The binder covered an exposed stretch of β-strand on its target, together with the neighboring loops and the end of a helix. That target was a dinitrogenase iron-molybdenum cofactor biosynthesis domain-containing protein from Archaeoglobaceae, and the binder was an antibody Fv. All structures and binding effects described here were computed, not measured.

Target sequence: MKVAIPTDDGKTVSEHFGRARYFYIYGDGAVKLVENPHREHAGRMGHGRGHHGHHEVVELFKKEGVRKVLTFHVGEGMRRNLEDAGIEIEMVKERDIEKLVHGSS

Starting Fv: VH: QVQLVQSGAEVKKPGSSVKVSCKASGYNFSIHDIEWVRQAPGQGLEWMGIIIPMAGKTDYNQRFKGRVTITADESTSTAYMELSSLRSEDTAVYYCARYESNTSNYLDLWGQGTLVTVSS VL: DIVMTQTPLSLSVTPGQPASISCRSSQSLLGENGYNNLHWYLQKPGQSPQLLIYEASNRYSGVPDRFSGSGSGTDFTLKISRVEAEDVGVYYCMQTKHLPRTFGQGTKLEIK

Computed backbone of the complex, before any changes:
């Protein structure tokens, strides 16, 4: 089972899941960074969710074997798409990725 | 041009250390893993360890018992592998290789190799 | 550690004839994503290893179609339908399911 964490620097959890540049993916004795295939942008787009982008993220997670995400925050549309794909969402307060990966045994 | 270029051959005495460099070009060095693999003369391939440059995350083959240190310098797109307390059985060609994070879980790009000879 | 066992360790083949190399792992290499974490490399004399087959059955870019891979779980096979002189070298399977990465012992292919 693999777990994904949104991040911009590979070290800390991003404040917003959909705006993260990368996903830190760990599990099965491996760690990797992958680019977010559909990074949501803050700004004057104005119209709500990028529906195609949510599918791209879910397809990436399926390809990587991701079954769980650890995030500080996730938007309603992305939450629903992850849950519909059977991907568990755990809300975290810790921002240090190494502490999360090695924490709570 | 996408490539990994390693530092030149070295001759070392037992008990000393060696640090091999691996300079990447033509791709985003910071997010793709660099893995180190060695090959003793006439022998097979032995995995040594891994680094994710941006995260600074490392993992090592326990066979080396803390003698291996892998680092990365994002500003120069260069990874380093340092092996300490050298022994004659550490004589080998040392390779760096890229683990392509965005496509799949395999080593798709290899450096040219660095011969390290350990002798008195 | 996942132990990788290759057979044969040495293979001498007449040009134009087929060759087959087996790789067996001590644990399943099938990921939850349905992909096998097993890859094949060729190390030609004096060269670095080069990727031939990734995820058990996919040819890497530029690899001739006479190379094919098959298998799943713990048993994998690399086949060369018609061996050519340029195919000489040592073939390795490698698993990426777990750390440490592990390789088979290698299969040396020679031309008769």
């Amino acid at each position: 089972m693999k777990v994904a964490i949104p991040t911009d620097d590979g070290k800390t959890v991003s404040e917003h899941f959909g705006r993260a540049r990368y996903f830190y993916i760990y599990g099965d004795g491996a760690v990797k960074l992958v680019e977010n295939p559909h990074r949501e942008h803050a700004g004057r787009m104005g119209h709500g969710r990028g529906h195609h982008g949510h599918h791209e993220v879910v397809e990436l997670f399926k390809k990587e074997g991701v079954r769980k995400v650890l995030t500080f925050h996730v938007g309603e549309g992305m939450r629903r798409n992850l849950e519909d794909a059977g991907i568990e969402i755990e809300m975290v307060k810790e921002r240090d990725i190494e502490k999360l990966v090695h924490g709570s045994s | 041009q996408v490539q990994l270029v390693q530092s030149g051959a070295e001759v070392k005495k037992p008990g000393s250390s060696v640090k091999v460099s691996c300079k990447a070009s033509g791709y985003n060095f910071s997010i793709h893993d660099i893995e180190w693999v060695r090959q003793a003369p006439g022998q097979g391939l032995e995995w040594m360890g891994i680094i994710i440059p941006m995260a600074g995350k490392t993992d090592y083959n326990q066979r080396f018992k803390g003698r291996v240190t892998i680092t990365a310098d994002e500003s120069t797109s260069t990874a380093y592998m340092e092996l300490s307390s050298l022994r004659s059985e550490d004589t080998a060609v040392y390779y760096c290789a890229r683990y392509e994070s965005n496509t799949s879980n395999y080593l798709d790009l290899w450096g040219q190799g660095t011969l390290v000879t350990v002798s008195s | 550690d996942i132990v990788m066992t290759q057979t044969p360790l040495s293979l001498s083949v007449t040009p134009g004839q087929p060759a087959s190399i087996s790789c067996r792992s001590s644990q399943s290499l099938l990921g939850e994503n349905g992909y096998n974490n097993l890859h094949w490399y060729l190390q030609k004399p004096g060269q670095s290893p080069q990727l031939l087959i990734y995820e058990a059955s996919n040819r890497y870019s530029g690899v001739p179609d006479r190379f094919s891979g098959s298998g799943s779980g713990t048993d994998f096979t690399l086949k060369i339908s018609r061996v050519e002189a340029e195919d000489v070298g040592v073939y390795y399977c490698m698993q990426t399911k777990h750390l440490p990465r592990t390789f088979g012992q290698g299969t040396k292919l020679e031309i008769k």

Heavy- and light-chain residues carry the prefixes H: and L:, while target residues have none. Numbering is sequential along each chain and follows no antibody scheme.

In the starting model, H:I31, H:I52 and H:M54 covered a largely hydrophobic patch formed by Y22, V31 and L33. CDR-H3 made hydrogen bonds along the strand from K32 to E35, and CDR-L1 reached K63 and R67. Each variant was built on and compared with the best design so far, called the reference.

## Variant 1: H:M54N

The H:M54N substitution was predicted to reduce affinity sharply, so the starting design remained the reference. In CDR-H2, methionine had rested against D9, Y22 and L33. With asparagine, the antibody could not be placed reliably on the target. A short, polar amide was probably a poor replacement for a flexible chain lying across tyrosine and leucine.

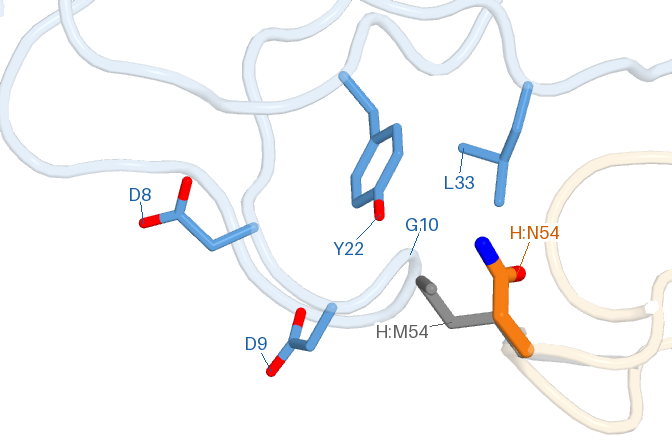
H:M54N laid onto the reference pose near D9, Y22 and L33, with the old side chain gray, the new one orange and target residues blue. In every panel, a dashed line is a polar contact in that particular model; the text goes by what most predictions agree on, which may be fewer bonds.

## Variant 2: H:I52L

The predicted outcome of H:I52L for target engagement was a large improvement, and this variant became the reference. Leucine kept this CDR-H2 position's contacts with V31, K32 and L33 and added Y24. Moving the branch one carbon outward may have fitted the patch better. Elsewhere, L:K97 and L:R101 gained hydrogen bonds to the G29 backbone, although a few other contacts disappeared.

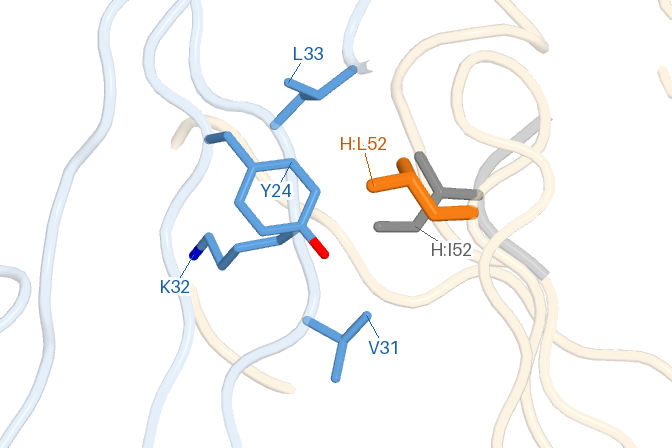
H:I52L beside Y24, V31, K32 and L33.

## Variant 3: H:K57R + H:T103I + L:R101T

Think of H:K57R + H:T103I + L:R101T as a major downgrade to predicted binding. In the reference, H:K57 formed a salt bridge with E98, the H:T103 backbone bonded to K63, and L:R101 bonded to the G29 backbone. The variant gave no dependable pose, and with three loops altered, no single substitution could be blamed.

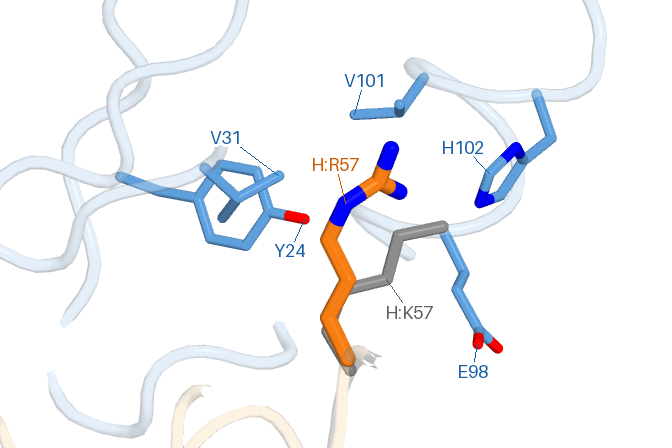
H:K57R near Y24, V31, E98 and H102.

## Variant 4: H:E100M

The H:E100M substitution lowered predicted affinity. This CDR-H3 glutamate had only grazed K32, and methionine found no lasting contact. The H:L52 contact with Y24 and both light-chain bonds to G29 vanished, suggesting that glutamate helped position the loops indirectly.

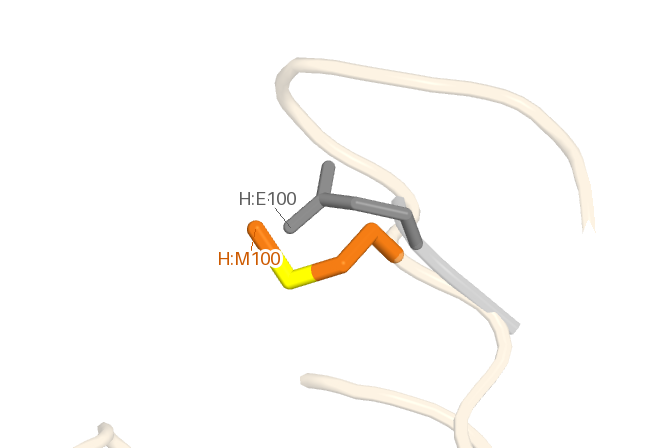
H:E100M, with no target residue close enough to be drawn.

## Variant 5: H:L52Y + H:N105E + L:Y35D

The computed outcome of H:L52Y + H:N105E + L:Y35D was a heavy loss of binding. Previously, H:L52 had nestled against the strands, H:N105 had bonded to K32, and L:Y35 had brushed K63. No trustworthy pose emerged afterward. Tyrosine may have been too bulky at H:52, but the two new negative charges could also have mattered.

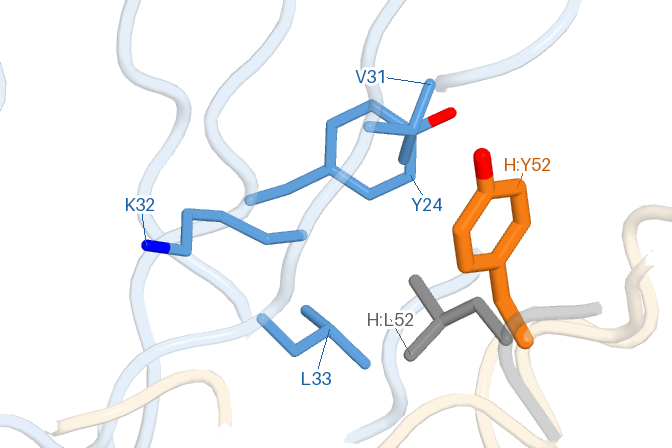
H:L52Y with Y24, V31, K32 and L33.

## Variant 6: H:I31T

H:I31T amounted to a steep downgrade to modelled binding. In CDR-H1, isoleucine had touched Y22, L33 and E35, and threonine kept only the first two. CDR-H3 also lost hydrogen bonds to K32 and K63. Placing a hydroxyl against the hydrophobic patch was plausibly costly.

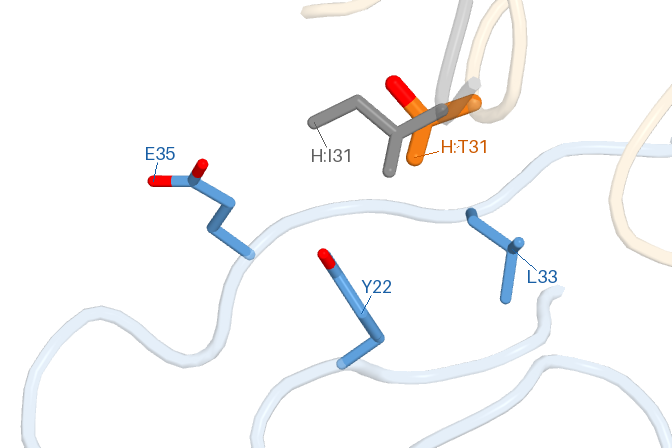
H:I31T beside Y22, L33 and E35.

## Variant 7: H:S101V

The H:S101V substitution greatly reduced predicted affinity. Valine preserved this CDR-H3 position's backbone hydrogen bond to K32 but no longer packed against that residue, and contacts with Y24 and G29 were lost elsewhere. A β-branched side chain may have sat awkwardly where the loop ran close to the strand.

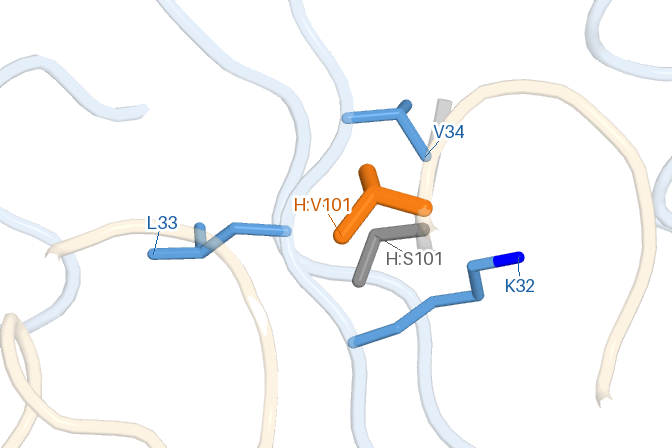
H:S101V alongside K32, L33 and V34.

## Variant 8: H:I31V

The predicted outcome of H:I31V for engagement was essentially no change, and the reference kept isoleucine. Valine retained Y22 while giving up L33 and E35, and CDR-L3 picked up D28 and A30. Because valine and threonine are nearly the same shape, their different results suggested that nonpolar character mattered more here than reach.

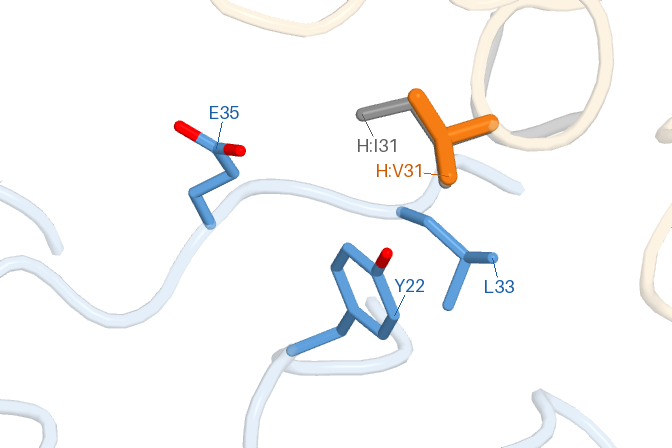
H:I31V near Y22, L33 and E35.

## Variant 9: H:A55L

Think of H:A55L as a downgrade to computed binding. This CDR-H2 alanine had sat against G10. Leucine reached Y24 as well, but H:L52 lost both Y24 and K32, so the larger side chain seemed to compete with its neighbor for the same surface.

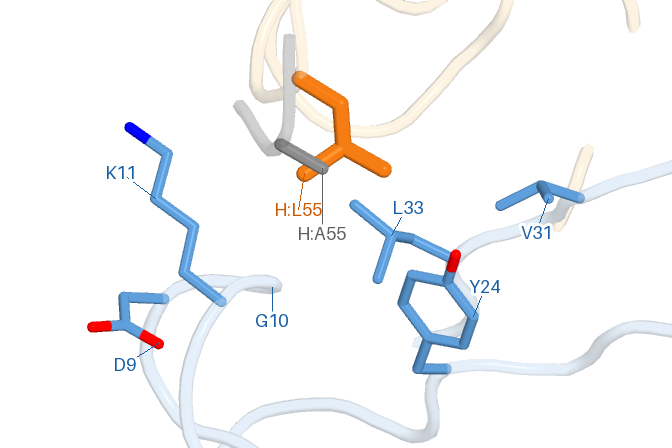
H:A55L near G10, Y24, V31 and L33.

## Variant 10: H:A55G

The H:A55G substitution weakened predicted affinity. Without the methyl group that had met G10, glycine merely skimmed D9, G10 and K11. Losing that small contact, and perhaps loosening the loop, could account for the decline.

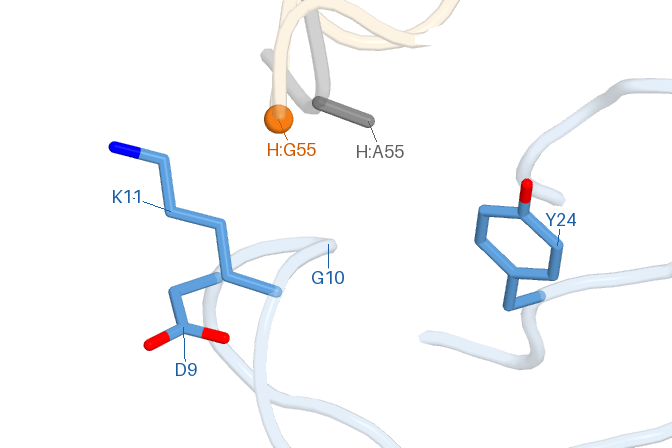
H:A55G beside D9, G10, K11 and Y24.

## Variant 11: H:A55R

The modelled outcome of H:A55R for engagement was a large loss. Alanine had fitted against G10, whereas arginine left the complex without a reliable pose. Its bulk, and possibly its charge near K11, may have interfered. Together, the three replacements pointed to a space sized for a methyl group.

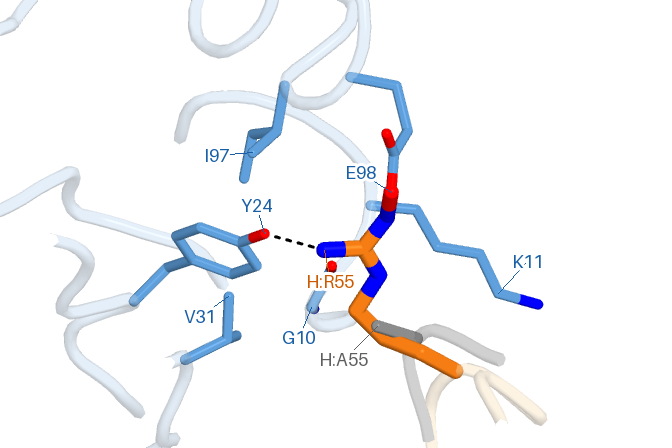
H:A55R with G10, K11, Y24 and E98.

## Variant 12: H:M54V

H:M54V was a severe downgrade to predicted binding. Methionine had spanned D9, Y22 and L33, but the valine variant could not be positioned with confidence. Since both asparagine and valine fared badly, this site probably needed length and flexibility as well as hydrophobicity.

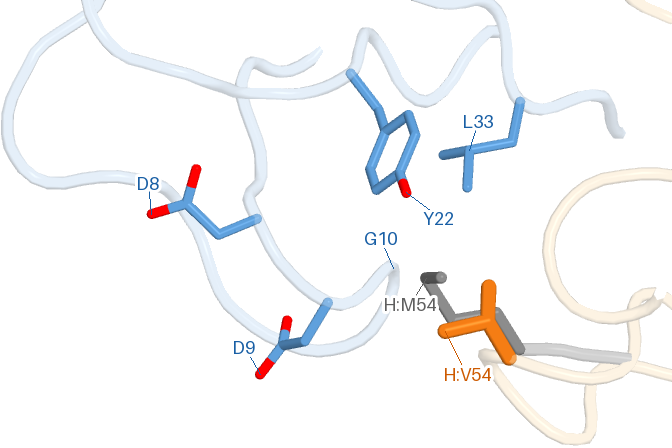
H:M54V near D9, G10, Y22 and L33.

## Variant 13: L:E32W

The L:E32W substitution was predicted to reduce affinity. The CDR-L1 glutamate had formed a salt bridge with R67. Tryptophan lay against G65 and R67 without supplying a polar bond in its place, which may have been a poor trade at this charged loop. H:L52 also lost its contact with Y24.

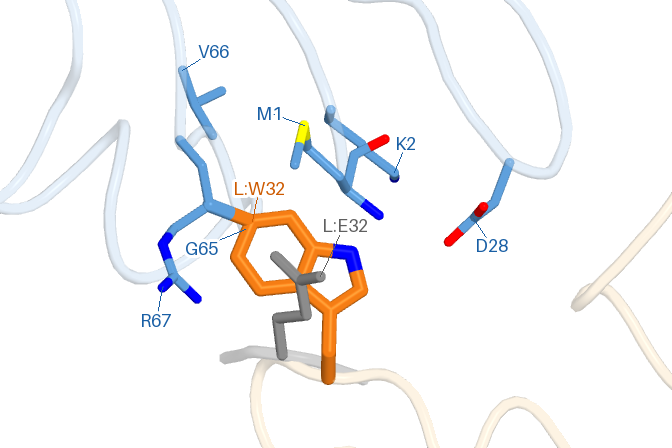
L:E32W near M1, K2, G65 and R67.

## Variant 14: H:S104R

The computed outcome of H:S104R for binding was no appreciable change, so serine stayed. Both side chains made only glancing contact with K32 and K63. This CDR-H3 position apparently had room for arginine but offered it no useful partner.

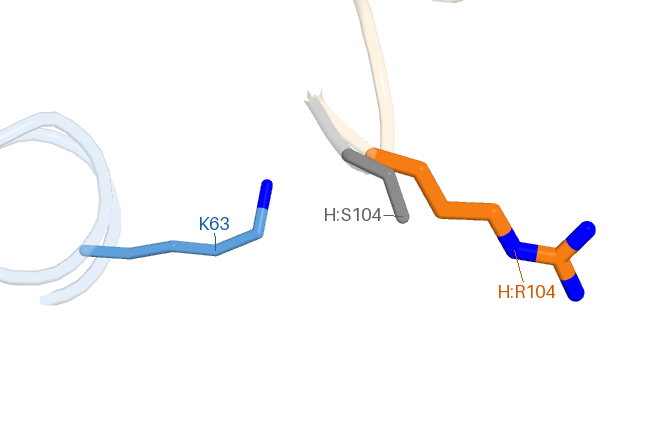
H:S104R near K63.

## Variant 15: L:E32N + L:N37Y + L:H98G

Think of L:E32N + L:N37Y + L:H98G as an upgrade to predicted binding, and all three entered the reference. L:N32 exchanged the salt bridge for two hydrogen bonds, one to the G65 backbone and one between its own backbone and R67. L:Y37 bonded to K2, where asparagine had made no stable contact. In CDR-L3, histidine had brushed D28 and G29, while glycine brushed only G29. The new polar bonds were a plausible source of the gain, though no substitution was tested alone.

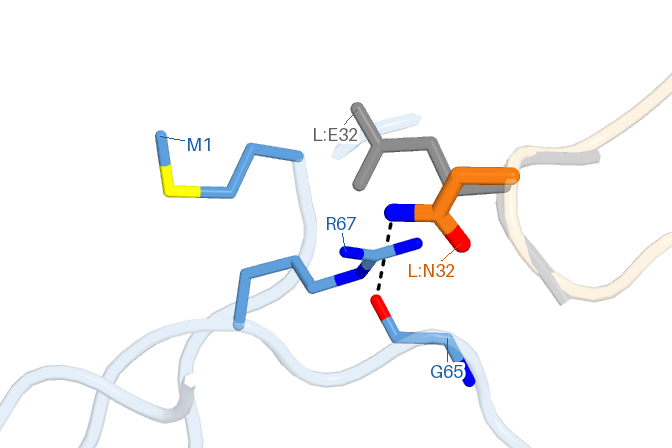
L:E32N beside M1, G65 and R67.

## Variant 16: H:M54I + H:S101D + H:N102S

The H:M54I + H:S101D + H:N102S substitutions reduced modelled affinity. H:I54 kept D9 but lost Y22 and L33. H:D101 left K32 for a salt bridge with K63, and H:S102 bonded to K32 and E64 instead of the E35 backbone. The new polar contacts may have failed to repay the lost hydrophobic packing, although the individual effects could not be separated.

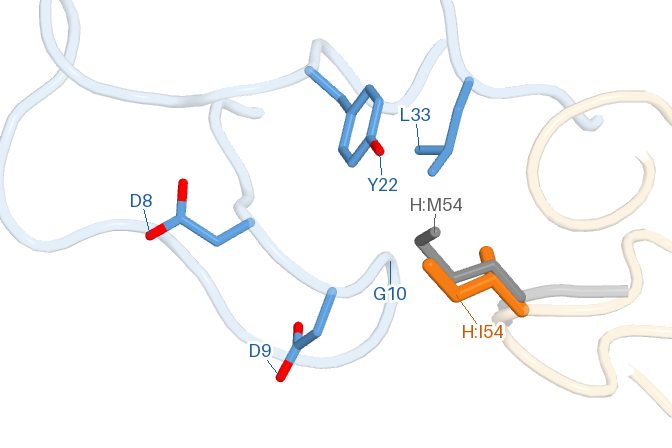
H:M54I near D9, Y22 and L33.

## Variant 17: H:D33P

The predicted outcome of H:D33P for engagement was an improvement, and it was carried forward. Aspartate had lightly touched V31 and K32, and proline only grazed V31, so direct contacts did not explain the gain. Elsewhere, a backbone bond to K32 shifted from H:S104 to H:T103, and L:N33 gained contact with E64. Proline may have acted by stiffening CDR-H1.

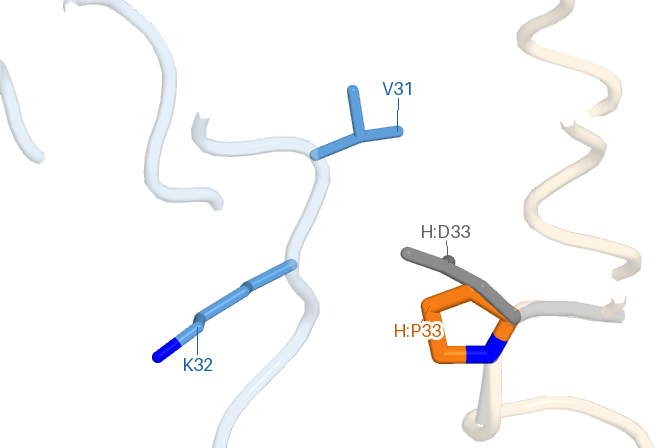
H:D33P beside V31 and K32.

## Variant 18: H:I31T + H:A55L + L:Y35R

H:I31T + H:A55L + L:Y35R came out as a downgrade to predicted binding. H:T31 lost E35, H:L55 added Y24 and L33, and L:R35 kept tyrosine's contact with K63 while adding a bond to its backbone. Both heavy-chain substitutions had been unfavorable alone in an earlier reference and probably remained so, leaving the effect of L:Y35R uncertain.

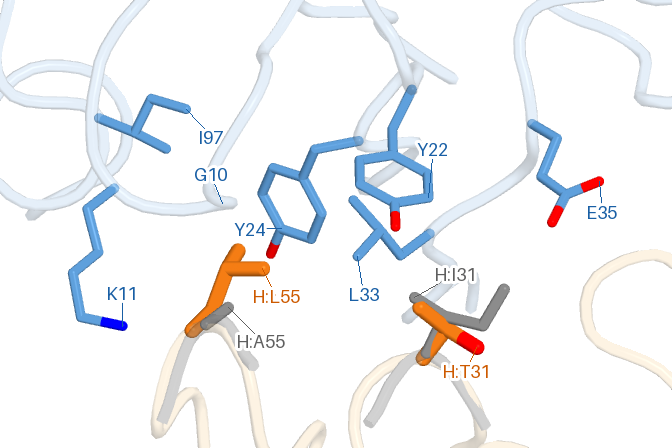
H:A55L and H:I31T with G10, Y22, Y24, L33 and E35.

## The best design

Variant 17 ranked highest, with predicted binding far better than that of the starting Fv and a confidently modelled interface. It carried H:D33P + H:I52L + L:E32N + L:N37Y + L:H98G.

Final Fv: VH: QVQLVQSGAEVKKPGSSVKVSCKASGYNFSIHPIEWVRQAPGQGLEWMGIILPMAGKTDYNQRFKGRVTITADESTSTAYMELSSLRSEDTAVYYCARYESNTSNYLDLWGQGTLVTVSS VL: DIVMTQTPLSLSVTPGQPASISCRSSQSLLGNNGYNYLHWYLQKPGQSPQLLIYEASNRYSGVPDRFSGSGSGTDFTLKISRVEAEDVGVYYCMQTKGLPRTFGQGTKLEIK

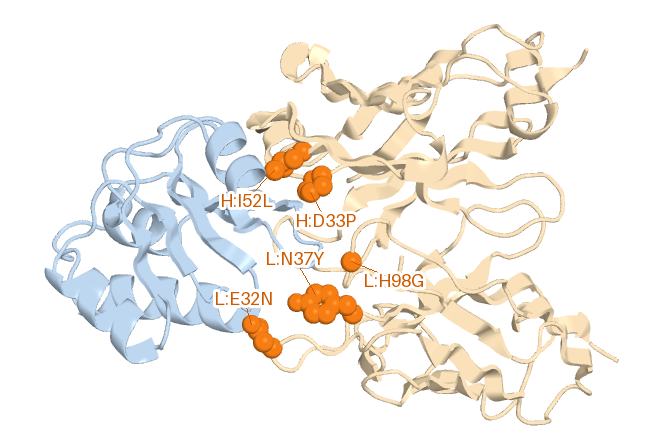
The whole final complex, with the target pale blue, the binder pale orange and side chains that differ from the start as orange spheres.

## What this target wants

The predictions favored closely fitted nonpolar side chains over Y22, Y24, V31 and L33: leucine at H:52, methionine at H:54, and isoleucine or valine at H:31. Beside them, alanine suited H:55 against G10, and proline was preferred to aspartate at H:33.

Around that patch, the models favored hydrogen bonds, many to the target's backbone. H:N102, H:T103 and H:N105 held K32 and L33, while L:N32 and L:N33 engaged K63, G65 and R67. L:Y37 reached K2, and L:R101 bonded to G29. The three retained light-chain substitutions were supported only as a set.

The changes to avoid, by these predictions, were a polar residue at H:31, a shorter one at H:54, anything larger or smaller than alanine at H:55, and hydrophobic replacements for H:E100, H:S101 or the polar residue at L:32. Extra reach appeared to help only when it left the fit over the central patch intact.